Designing a minibinder against Carboxylesterase 1-like

The binder covers a largely hydrophobic surface made of an exposed strand edge, the loops at either end and the helices alongside. The target is Carboxylesterase 1-like, from the 50 kb inversion clade, and the sequence may represent just one domain.

Target: FTTTSPSSLNPLSNPNPNGTFTRLQNYPETPPSPDPTLPIPVLSKDLTIDQSKHTWARIYLPHQALNTPPNHPKLPLIVFYHGGGFIFYHANSTYFHDFCVRMANATQSVVVSVDYRLAPEHRLPAAYEDSVQALHWIRASNDLWLAHADFSRCYLMEESVGGNIAYNAGLRAAAEADQIRPLKIKGMILIQPFFGGKKRTPSELRLAKDLKRVRVRKVIG

Starting binder, 94 residues: MDNPPILVFDFDKERILVFSNLKELAKYLNSDSDDIDFDPEKALEKLRKSFKKKVEDLDEEDAEELKKEFKEFMKELKEEFKEEEEEEEEEEEE

Folding the sequences together gives this model.
Amino acid sequence: FTTTSPSSLNPLSNPNPNGTFTRLQNYPETPPSPDPTLPIPVLSKDLTIDQSKHTWARIYLPHQALNTPPNHPKLPLIVFYHGGGFIFYHANSTYFHDFCVRMANATQSVVVSVDYRLAPEHRLPAAYEDSVQALHWIRASNDLWLAHADFSRCYLMEESVGGNIAYNAGLRAAAEADQIRPLKIKGMILIQPFFGGKKRTPSELRLAKDLKRVRVRKVIG
Amino acid sequence: MDNPPILVFDFDKERILVFSNLKELAKYLNSDSDDIDFDPEKALEKLRKSFKKKVEDLDEEDAEELKKEFKEFMKELKEEFKEEEEEEEEEEEE
């Protein structure tokens, strides 16, 4: 992904004396495109996960799913956790919205992009808790777009600028597997490890540690 | 991004897969699980190539830090692929 990062005029988040951060202004946001009459390949809409936490998700549906006969096969489900080191961005940030559109279209999958709580206002494990709550929310949903998803083919996905949310959600989901049925988490997908934007978090070191723990995953699976 | 490296941890097969683009990922997501042909040596080569290209866009300090992390990552990935190969050989001896 090419980000034309704003120059030095787009300041980074600075710690305040009370431990909060001032976030960068001017991260563009894109509204959802839910209108099925438009000639667009992917539809999107926003649904609330937990009103008290202000967590929500953007659902992406390949347009063709609405226009095919009712007996067509269901699509893979991807649950996406955006990057930003638990501090920056939201699910509606244009960068991640555009990525989810491209990904849903290319893979013909239903994508659920989760807007989880950010540090420092909500320190870890808040984002991890929200990532698992999203899975419980999906399995309990009566949403008509999610009805196109094959819950037995669910994948957790993270763009590599993030803070390991997909891995942590996967570990917690394995411990709670009976409680999230009929969701079956078949795998974890990391997009662009080592190829994030100009500024990288230490997530690549965590990826190395996560690969070491793949053997631990065999015990759970 | 035309050719992002994509790592997949397949929990059912207990394997790590590497894809070069969203087309390959799409085939994986929509295939029956046994049809994916995966070559660990080619996967490692693709990762090195993609990493080298991206590092050229970084300043020297950031590049050096990322090289250290990538070297450790590749060492651990090679070890994982080698152990998977050994497990397959043991199963074939029966």

Every structure and every verdict on binding here is computed rather than measured.

Residues belong to the binder unless marked as the target's. At the start, the first strand pairs with the target's through backbone hydrogen bonds from P5, L7, F9 and F11. The first helix lies against target M103, A106, T107 and Y155, while the second and third meet target F195 and F194. Each mutant is compared with the parent, the best design so far.

Will I6T/A26N/L29A let the binder engage the target more strongly? No, far less strongly, the prediction says. In the parent, strand residue I6 touches target I191, while A26 and L29 in the first helix cover target T107, with L29 also reaching target P76 and Y155. The mutant has no reliable pose, so its contacts are unknown. Two added polar groups and a shortened leucine plausibly suit this greasy surface poorly.

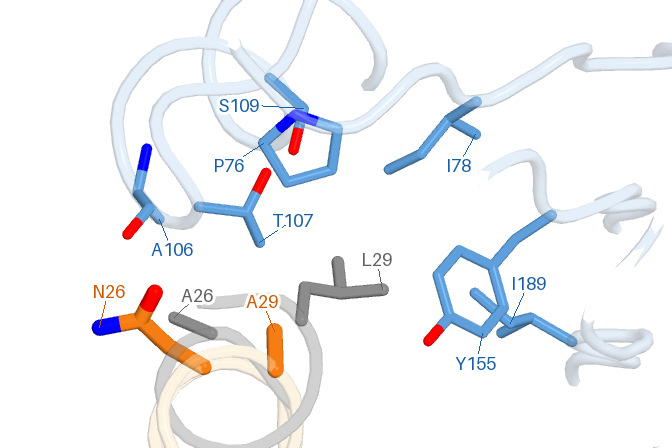
L29A and A26N near target P76, T107 and Y155, with old side chains gray, new ones orange and target residues blue. Here and below, any dashes link polar atoms that lie close in one sampled model; the text counts only contacts that most of the models share.

Should P5H/V8M/D12Q be a priority to make? No, predicted binding falls steeply. The parent's first strand rests P5 against target F195 and V8 against target I189, and D12 in the following loop forms a salt bridge with target K184. Again the binder cannot be placed with confidence. Crowding along the strand or the lost charge could be responsible.

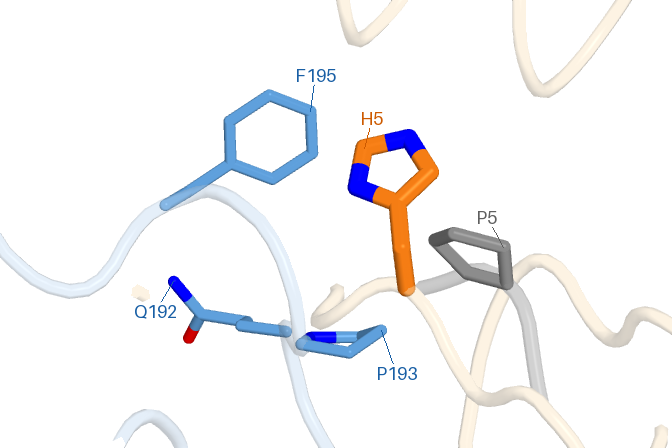
P5H beside target Q192, P193 and F195.

Does F70I/F73I/E76N leave binding better or worse? Worse, in the model. Both phenylalanines in the third helix lie against target F194. As the pose shifts, I70 only grazes that ring and I73 loses steady contact, while position 76 has none before or after. Isoleucine probably cannot replace the reach and flat face of an aromatic ring here.

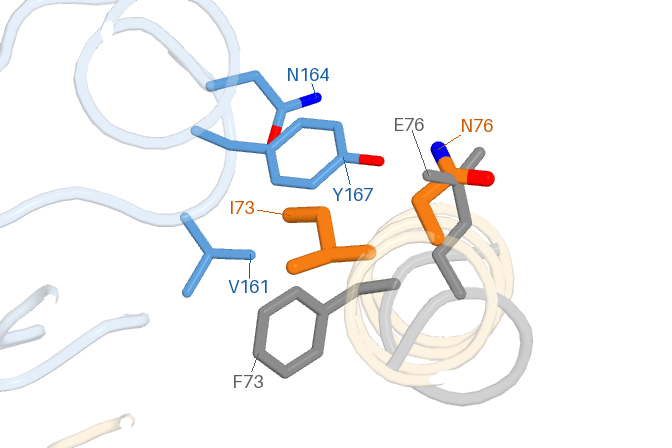
F73I and E76N with target V161, N164 and Y167, the old binder overlaid on the new pose.

Suppose we swap in F11W/E14K/E69W: is that an upgrade? No, a predicted downgrade. Loop residue W11 keeps its backbone bond to target K186, exchanging target M188 for G170 and V219. In the second strand, K14 newly reaches target I220, and W69 in the third helix settles against target F194 and K209. The pose shifts, and these added contacts do not explain the decline.

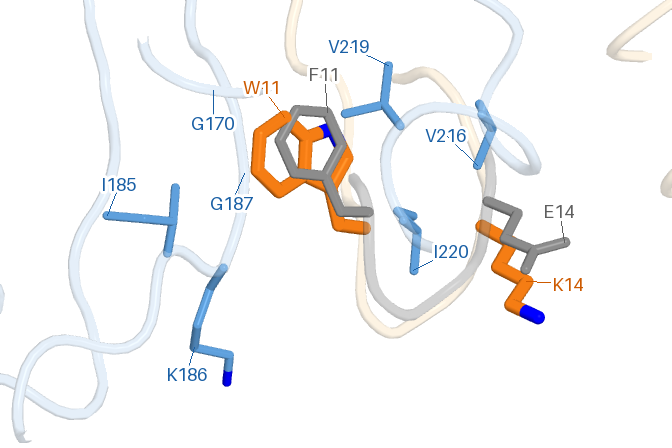
F11W and E14K among target G170, I185, K186, V219 and I220.

Does L25F/N30S/E79I sacrifice binding strength? Yes, a great deal of it, by prediction. In the first helix, F25 adds target M103 and M157 to leucine's contacts with target T107 and I189. S30 loses asparagine's touch on target P76 and its hydrogen bond to the target T107 backbone, and L29 also leaves target P76. Position 79 stays out of contact. Perhaps the larger ring unseats the helix, though no mutant tests it alone.

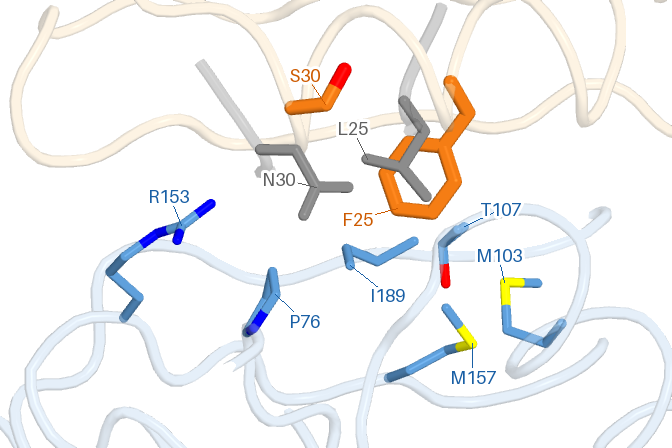
L25F and N30S near target P76, M103, T107, M157 and I189.

Does E14D/N30L/E69F reduce binding? Yes, the model expects it to. D14 only brushes target K218, L30 trades the hydrogen bond for nonpolar contact with target P76 and T107, and F69 meets target F194, A208 and K209. The shifted pose gains salt bridges elsewhere but pulls P5 off target F195 and L29 off target P76, which may outweigh the gains.

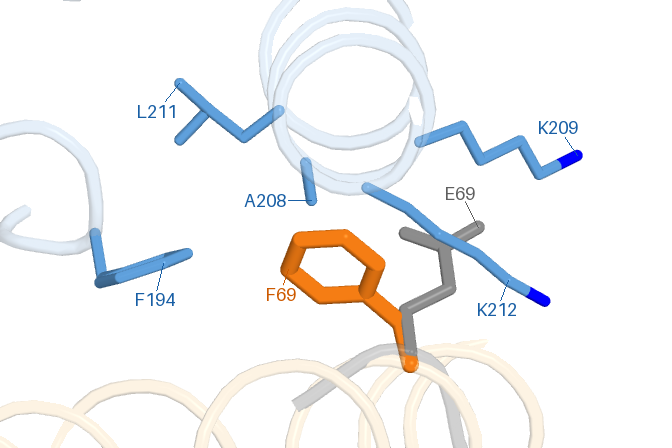
E69F with target F194, A208 and K209, the old binder overlaid on the new pose.

Will P5A/K54F/L66Q give the binder a firmer hold? Yes, the predicted hold is stronger. A5 keeps the backbone bond to target Q192, and both it and F54, in the second helix, now touch target F194 instead of F195. In the third helix, Q66 only skims target F194, which leucine lay against. A ring at 54 plausibly makes a better partner for this aromatic loop than lysine, but the three edits share the credit. This mutant becomes the parent.

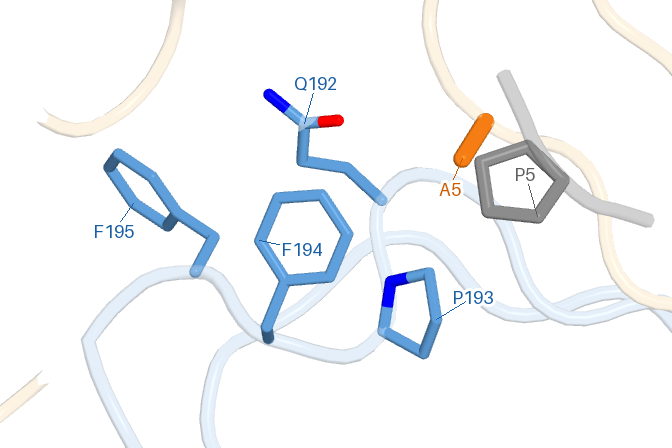
P5A beside target Q192, F194 and F195.

Is N3F/P4M/F9V worth prioritizing? Yes, predicted binding rises. Where N3 had no lasting contact, F3 lies against target F194 and bonds to its backbone, extending the strand pairing. M4 adds target F99 to proline's contact with target I191. V9 keeps the backbone bond to target M188, giving up target L190 and L205 while reaching L211. Longer pairing and more hydrophobic cover at the strand's tip may explain the gain. All three edits pass into the new parent.

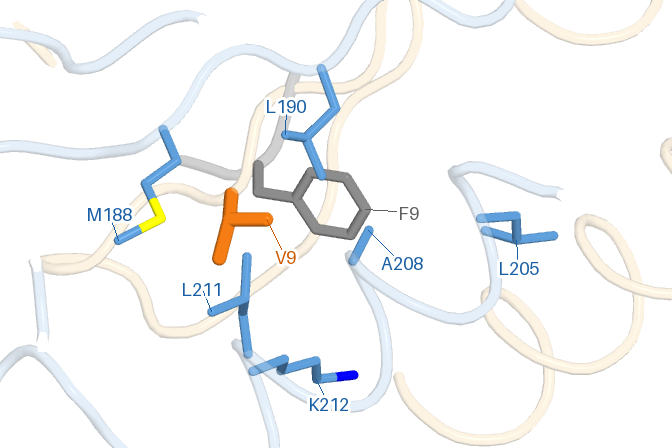
F9V among target M188, L190, L205, A208 and L211.

Is binding better or worse with E14N/A26K/D62E? Neither; it looks about equal in the model. N14 meets target K212 and V216 where glutamate hardly touched, K26 keeps target T107 and adds Q108, and E62 loses a faint contact with target G196 and G197. F3 moves from target F194 to I191, suggesting that the strand's tip has more than one workable position. The parent stays.

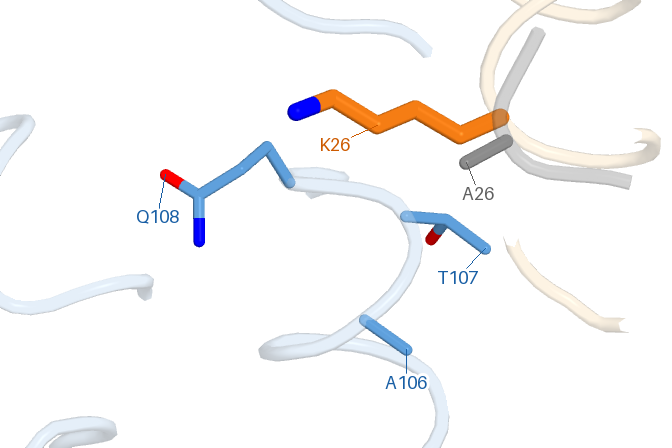
A26K beside target A106, T107 and Q108.

Would swapping in E14S/L29V/E76Y be an upgrade? No, the prediction is more of a wash. S14 remains marginal, and Y76, unlike glutamate, reaches target F194. Despite a shifted pose, V29 preserves leucine's contacts with target P76, T107 and Y155 and its backbone bond to target R153. A smaller branched hydrophobe appears sufficient there.

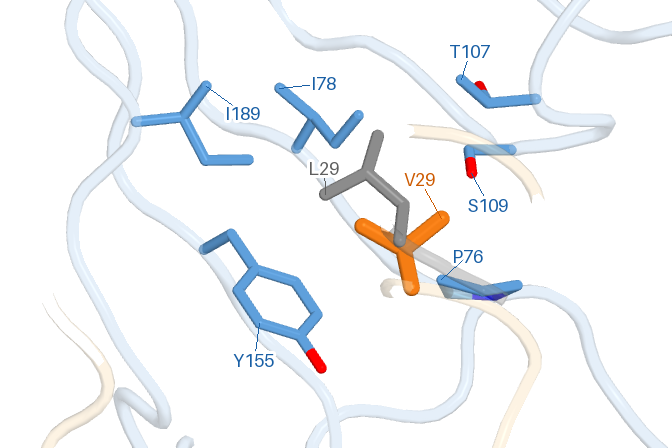
L29V among target P76, T107 and Y155.

Does F11W/D12W/E69D cost binding strength? No, predicted strength is preserved. W11 retains most of phenylalanine's contacts and adds a hydrogen bond to the target L211 backbone. W12 exchanges salt bridges with target K184 and K186 for contact with target K218 and I220. D69 leaves target F194 but keeps the salt bridge that E69 makes with target R200 in this parent. Tryptophan at 11, earlier part of a weaker mutant, thus seems tolerable in this company.

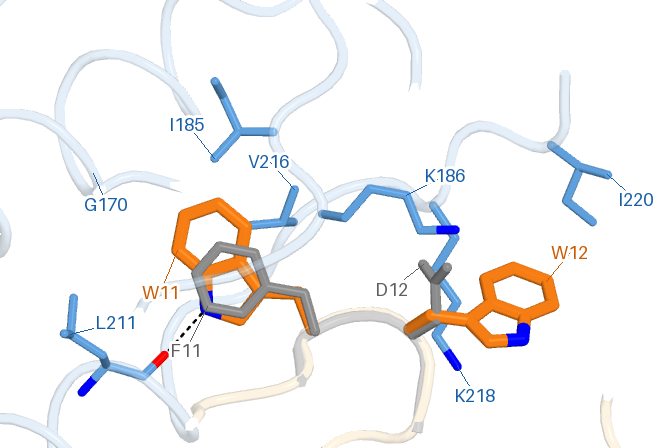
F11W and D12W with target I185, K186, L211, K218 and I220.

Does D2A/M4R/L22Y weaken binding? No, computed binding holds. Near the binder's N-terminus, A2 settles against target F195, which aspartate only brushed. R4 leaves target F99 but still touches target I191 and hydrogen-bonds to target Y95. In the first helix, Y22 largely loses leucine's fit against target R102, M103 and A106. Gains and losses may cancel.

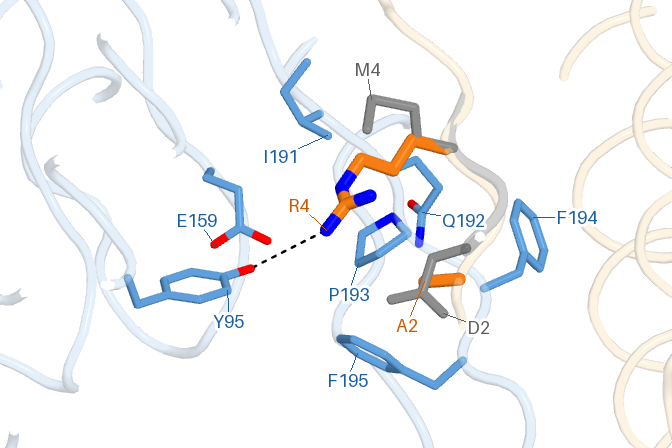
M4R and D2A near target Y95, I191, P193 and F195.

Will N30F/F54Y/D62E make the binder engage more strongly? No, about as strongly, the model suggests. F30 replaces the hydrogen bond to target T107 with contacts to target L75, P76 and Q108 and a backbone bond to target R153. Y54 stays against target F194 and bonds to its backbone, but leaves target F195 and G196. E62 remains peripheral. The asparagine's bond therefore looks replaceable.

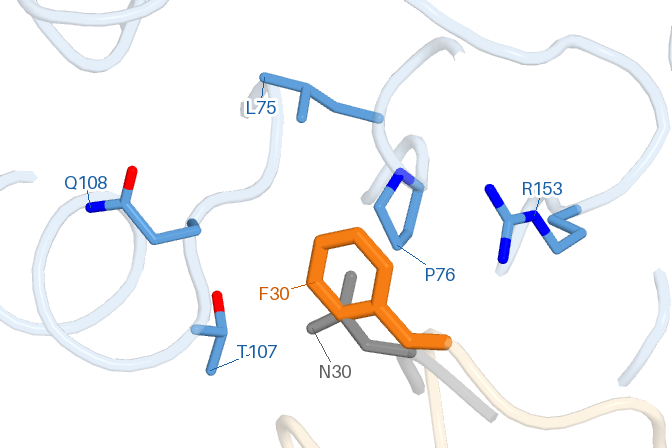
N30F among target L75, P76, T107, Q108 and R153.

Should I16F/N30D/F73M move up the queue? No, predicted binding drops. In the second strand, F16 loses isoleucine's contact with target A208 and K209. D30 makes no steady contact, and M73 gives up target Q192 and F194, only skimming target P193. The pose shifts and F3 leaves target F194 too. Losing contact at several sites together is the likely cost.

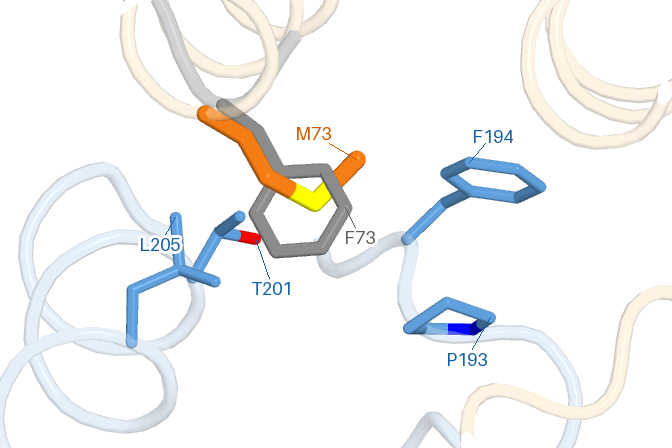
F73M with target P193, F194 and L205, the old binder overlaid on the new pose.

Does D2E/R15E/E69R leave binding better or worse? Much worse, by prediction. E2 gains a salt bridge with target R102, while E15 in the second strand loses a faint touch on target K212. R69 still meets target F194 but loses the salt bridge to target R200, and the pose shifts. Facing that arginine with another positive charge is a plausible cause, since the acidic D69 was tolerated.

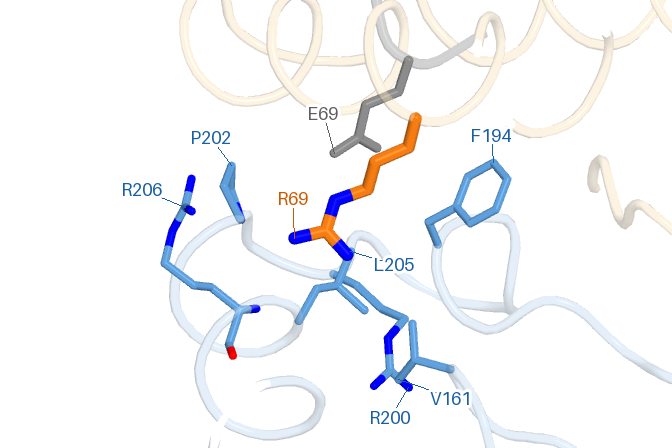
E69R near target F194, R200 and P202.

Suppose we try M4S/A26K/N30F: is it an upgrade? No, it comes out about level in predicted binding. S4 trades methionine's contacts with target F99 and I191 for a hydrogen bond to target Q192. K26 and F30 again reach target Q108. In the shifted pose, F3 leaves target F194 for F99, M103 and I191, apparently covering what methionine vacates.

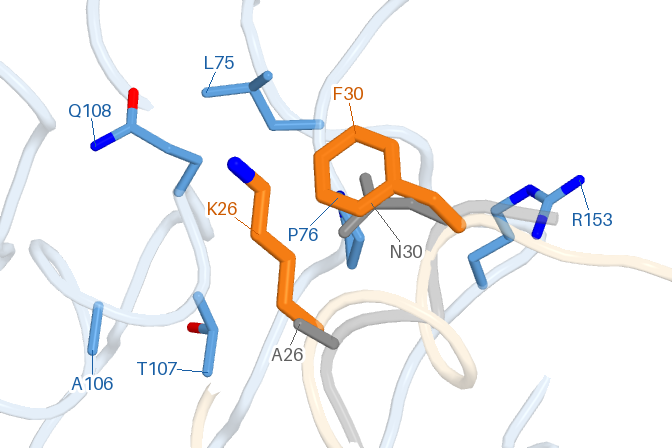
N30F and A26K near target L75, P76, T107 and Q108.

Does F54L/F70H/F73I sacrifice strength? Yes, the predicted loss is large. All three parent rings touch target F194. L54 retains only target F195, H70 scarcely reaches target F194, and I73 keeps that contact but loses target Q192. F3 also comes away from target F194. As with the earlier edits at 70 and 73, the likely problem is a dismantled aromatic cluster.

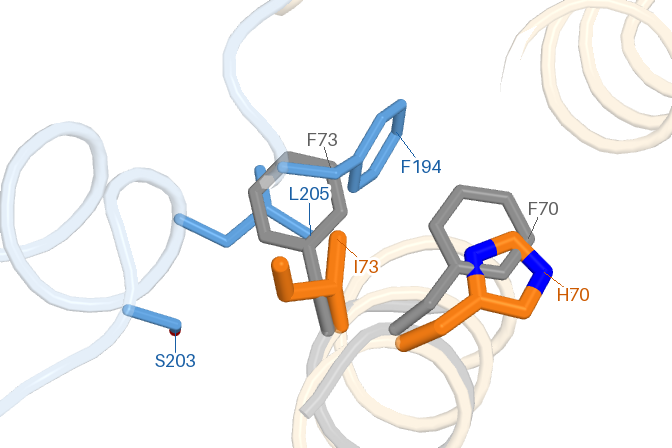
F73I and F70H with target F194, S203 and L205, the old binder overlaid on the new pose.

Does R15A/L29Y/D62P reduce binding? Yes, sharply, in the model. Positions 15 and 62 have little contact before or after, but Y29 only grazes target Y155, losing leucine's hold on target P76, T107 and R153. As the pose shifts, L22 and L25 also leave target A106 and T107. Tyrosine may be too large for this site, though proline could also disturb the third helix.

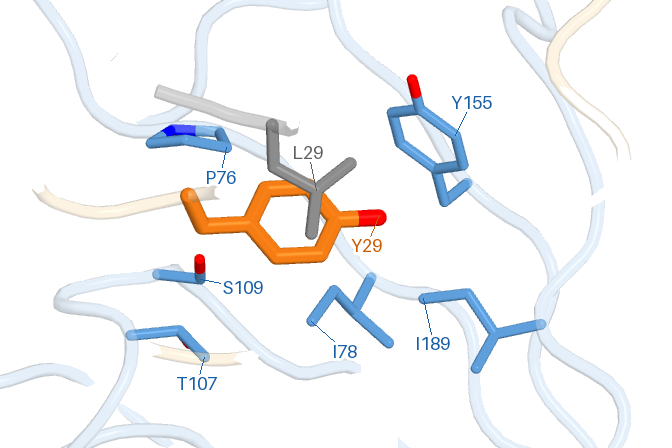
L29Y among target P76, T107 and Y155.

The best design overall combines P5A/K54F/L66Q with N3F/P4M/F9V. Its predicted binding is far better than the starting binder's, and its interface is modelled with confidence.

Final binder: MDFMAILVVDFDKERILVFSNLKELAKYLNSDSDDIDFDPEKALEKLRKSFKKFVEDLDEEDAEEQKKEFKEFMKELKEEFKEEEEEEEEEEEE

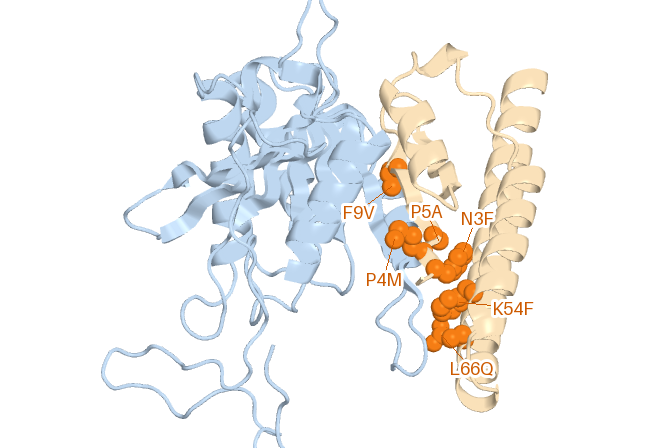
The final complex, with the target pale blue, the binder pale orange and side chains that differ from the start as orange spheres.

Because edits always come in groups, the lessons for single positions are inferences. The predictions favor a first strand whose backbone, at positions 3, 5, 7, 9 and 11, pairs with target F194, Q192, L190, M188 and K186. Its side chains are hydrophobic, with a large aromatic at 11 and either F3 or M4 covering target I191. They also favor aromatic rings at 54, 70 and 73 around target F194, an acid at 69 facing target R200, and moderate aliphatic residues at 16, 25 and 29, where leucine and valine both serve at 29. Positions 2, 4, 12, 14 and 22 look more forgiving, as do lysine at 26 and phenylalanine at 30.

The models argue against stripping rings from the cluster around target F194, placing a positive charge at 69, cutting 29 down to alanine, or putting bulky aromatics at 16, 25 or 29. Extra contacts alone do not ensure better predicted binding, especially when established ones slip away.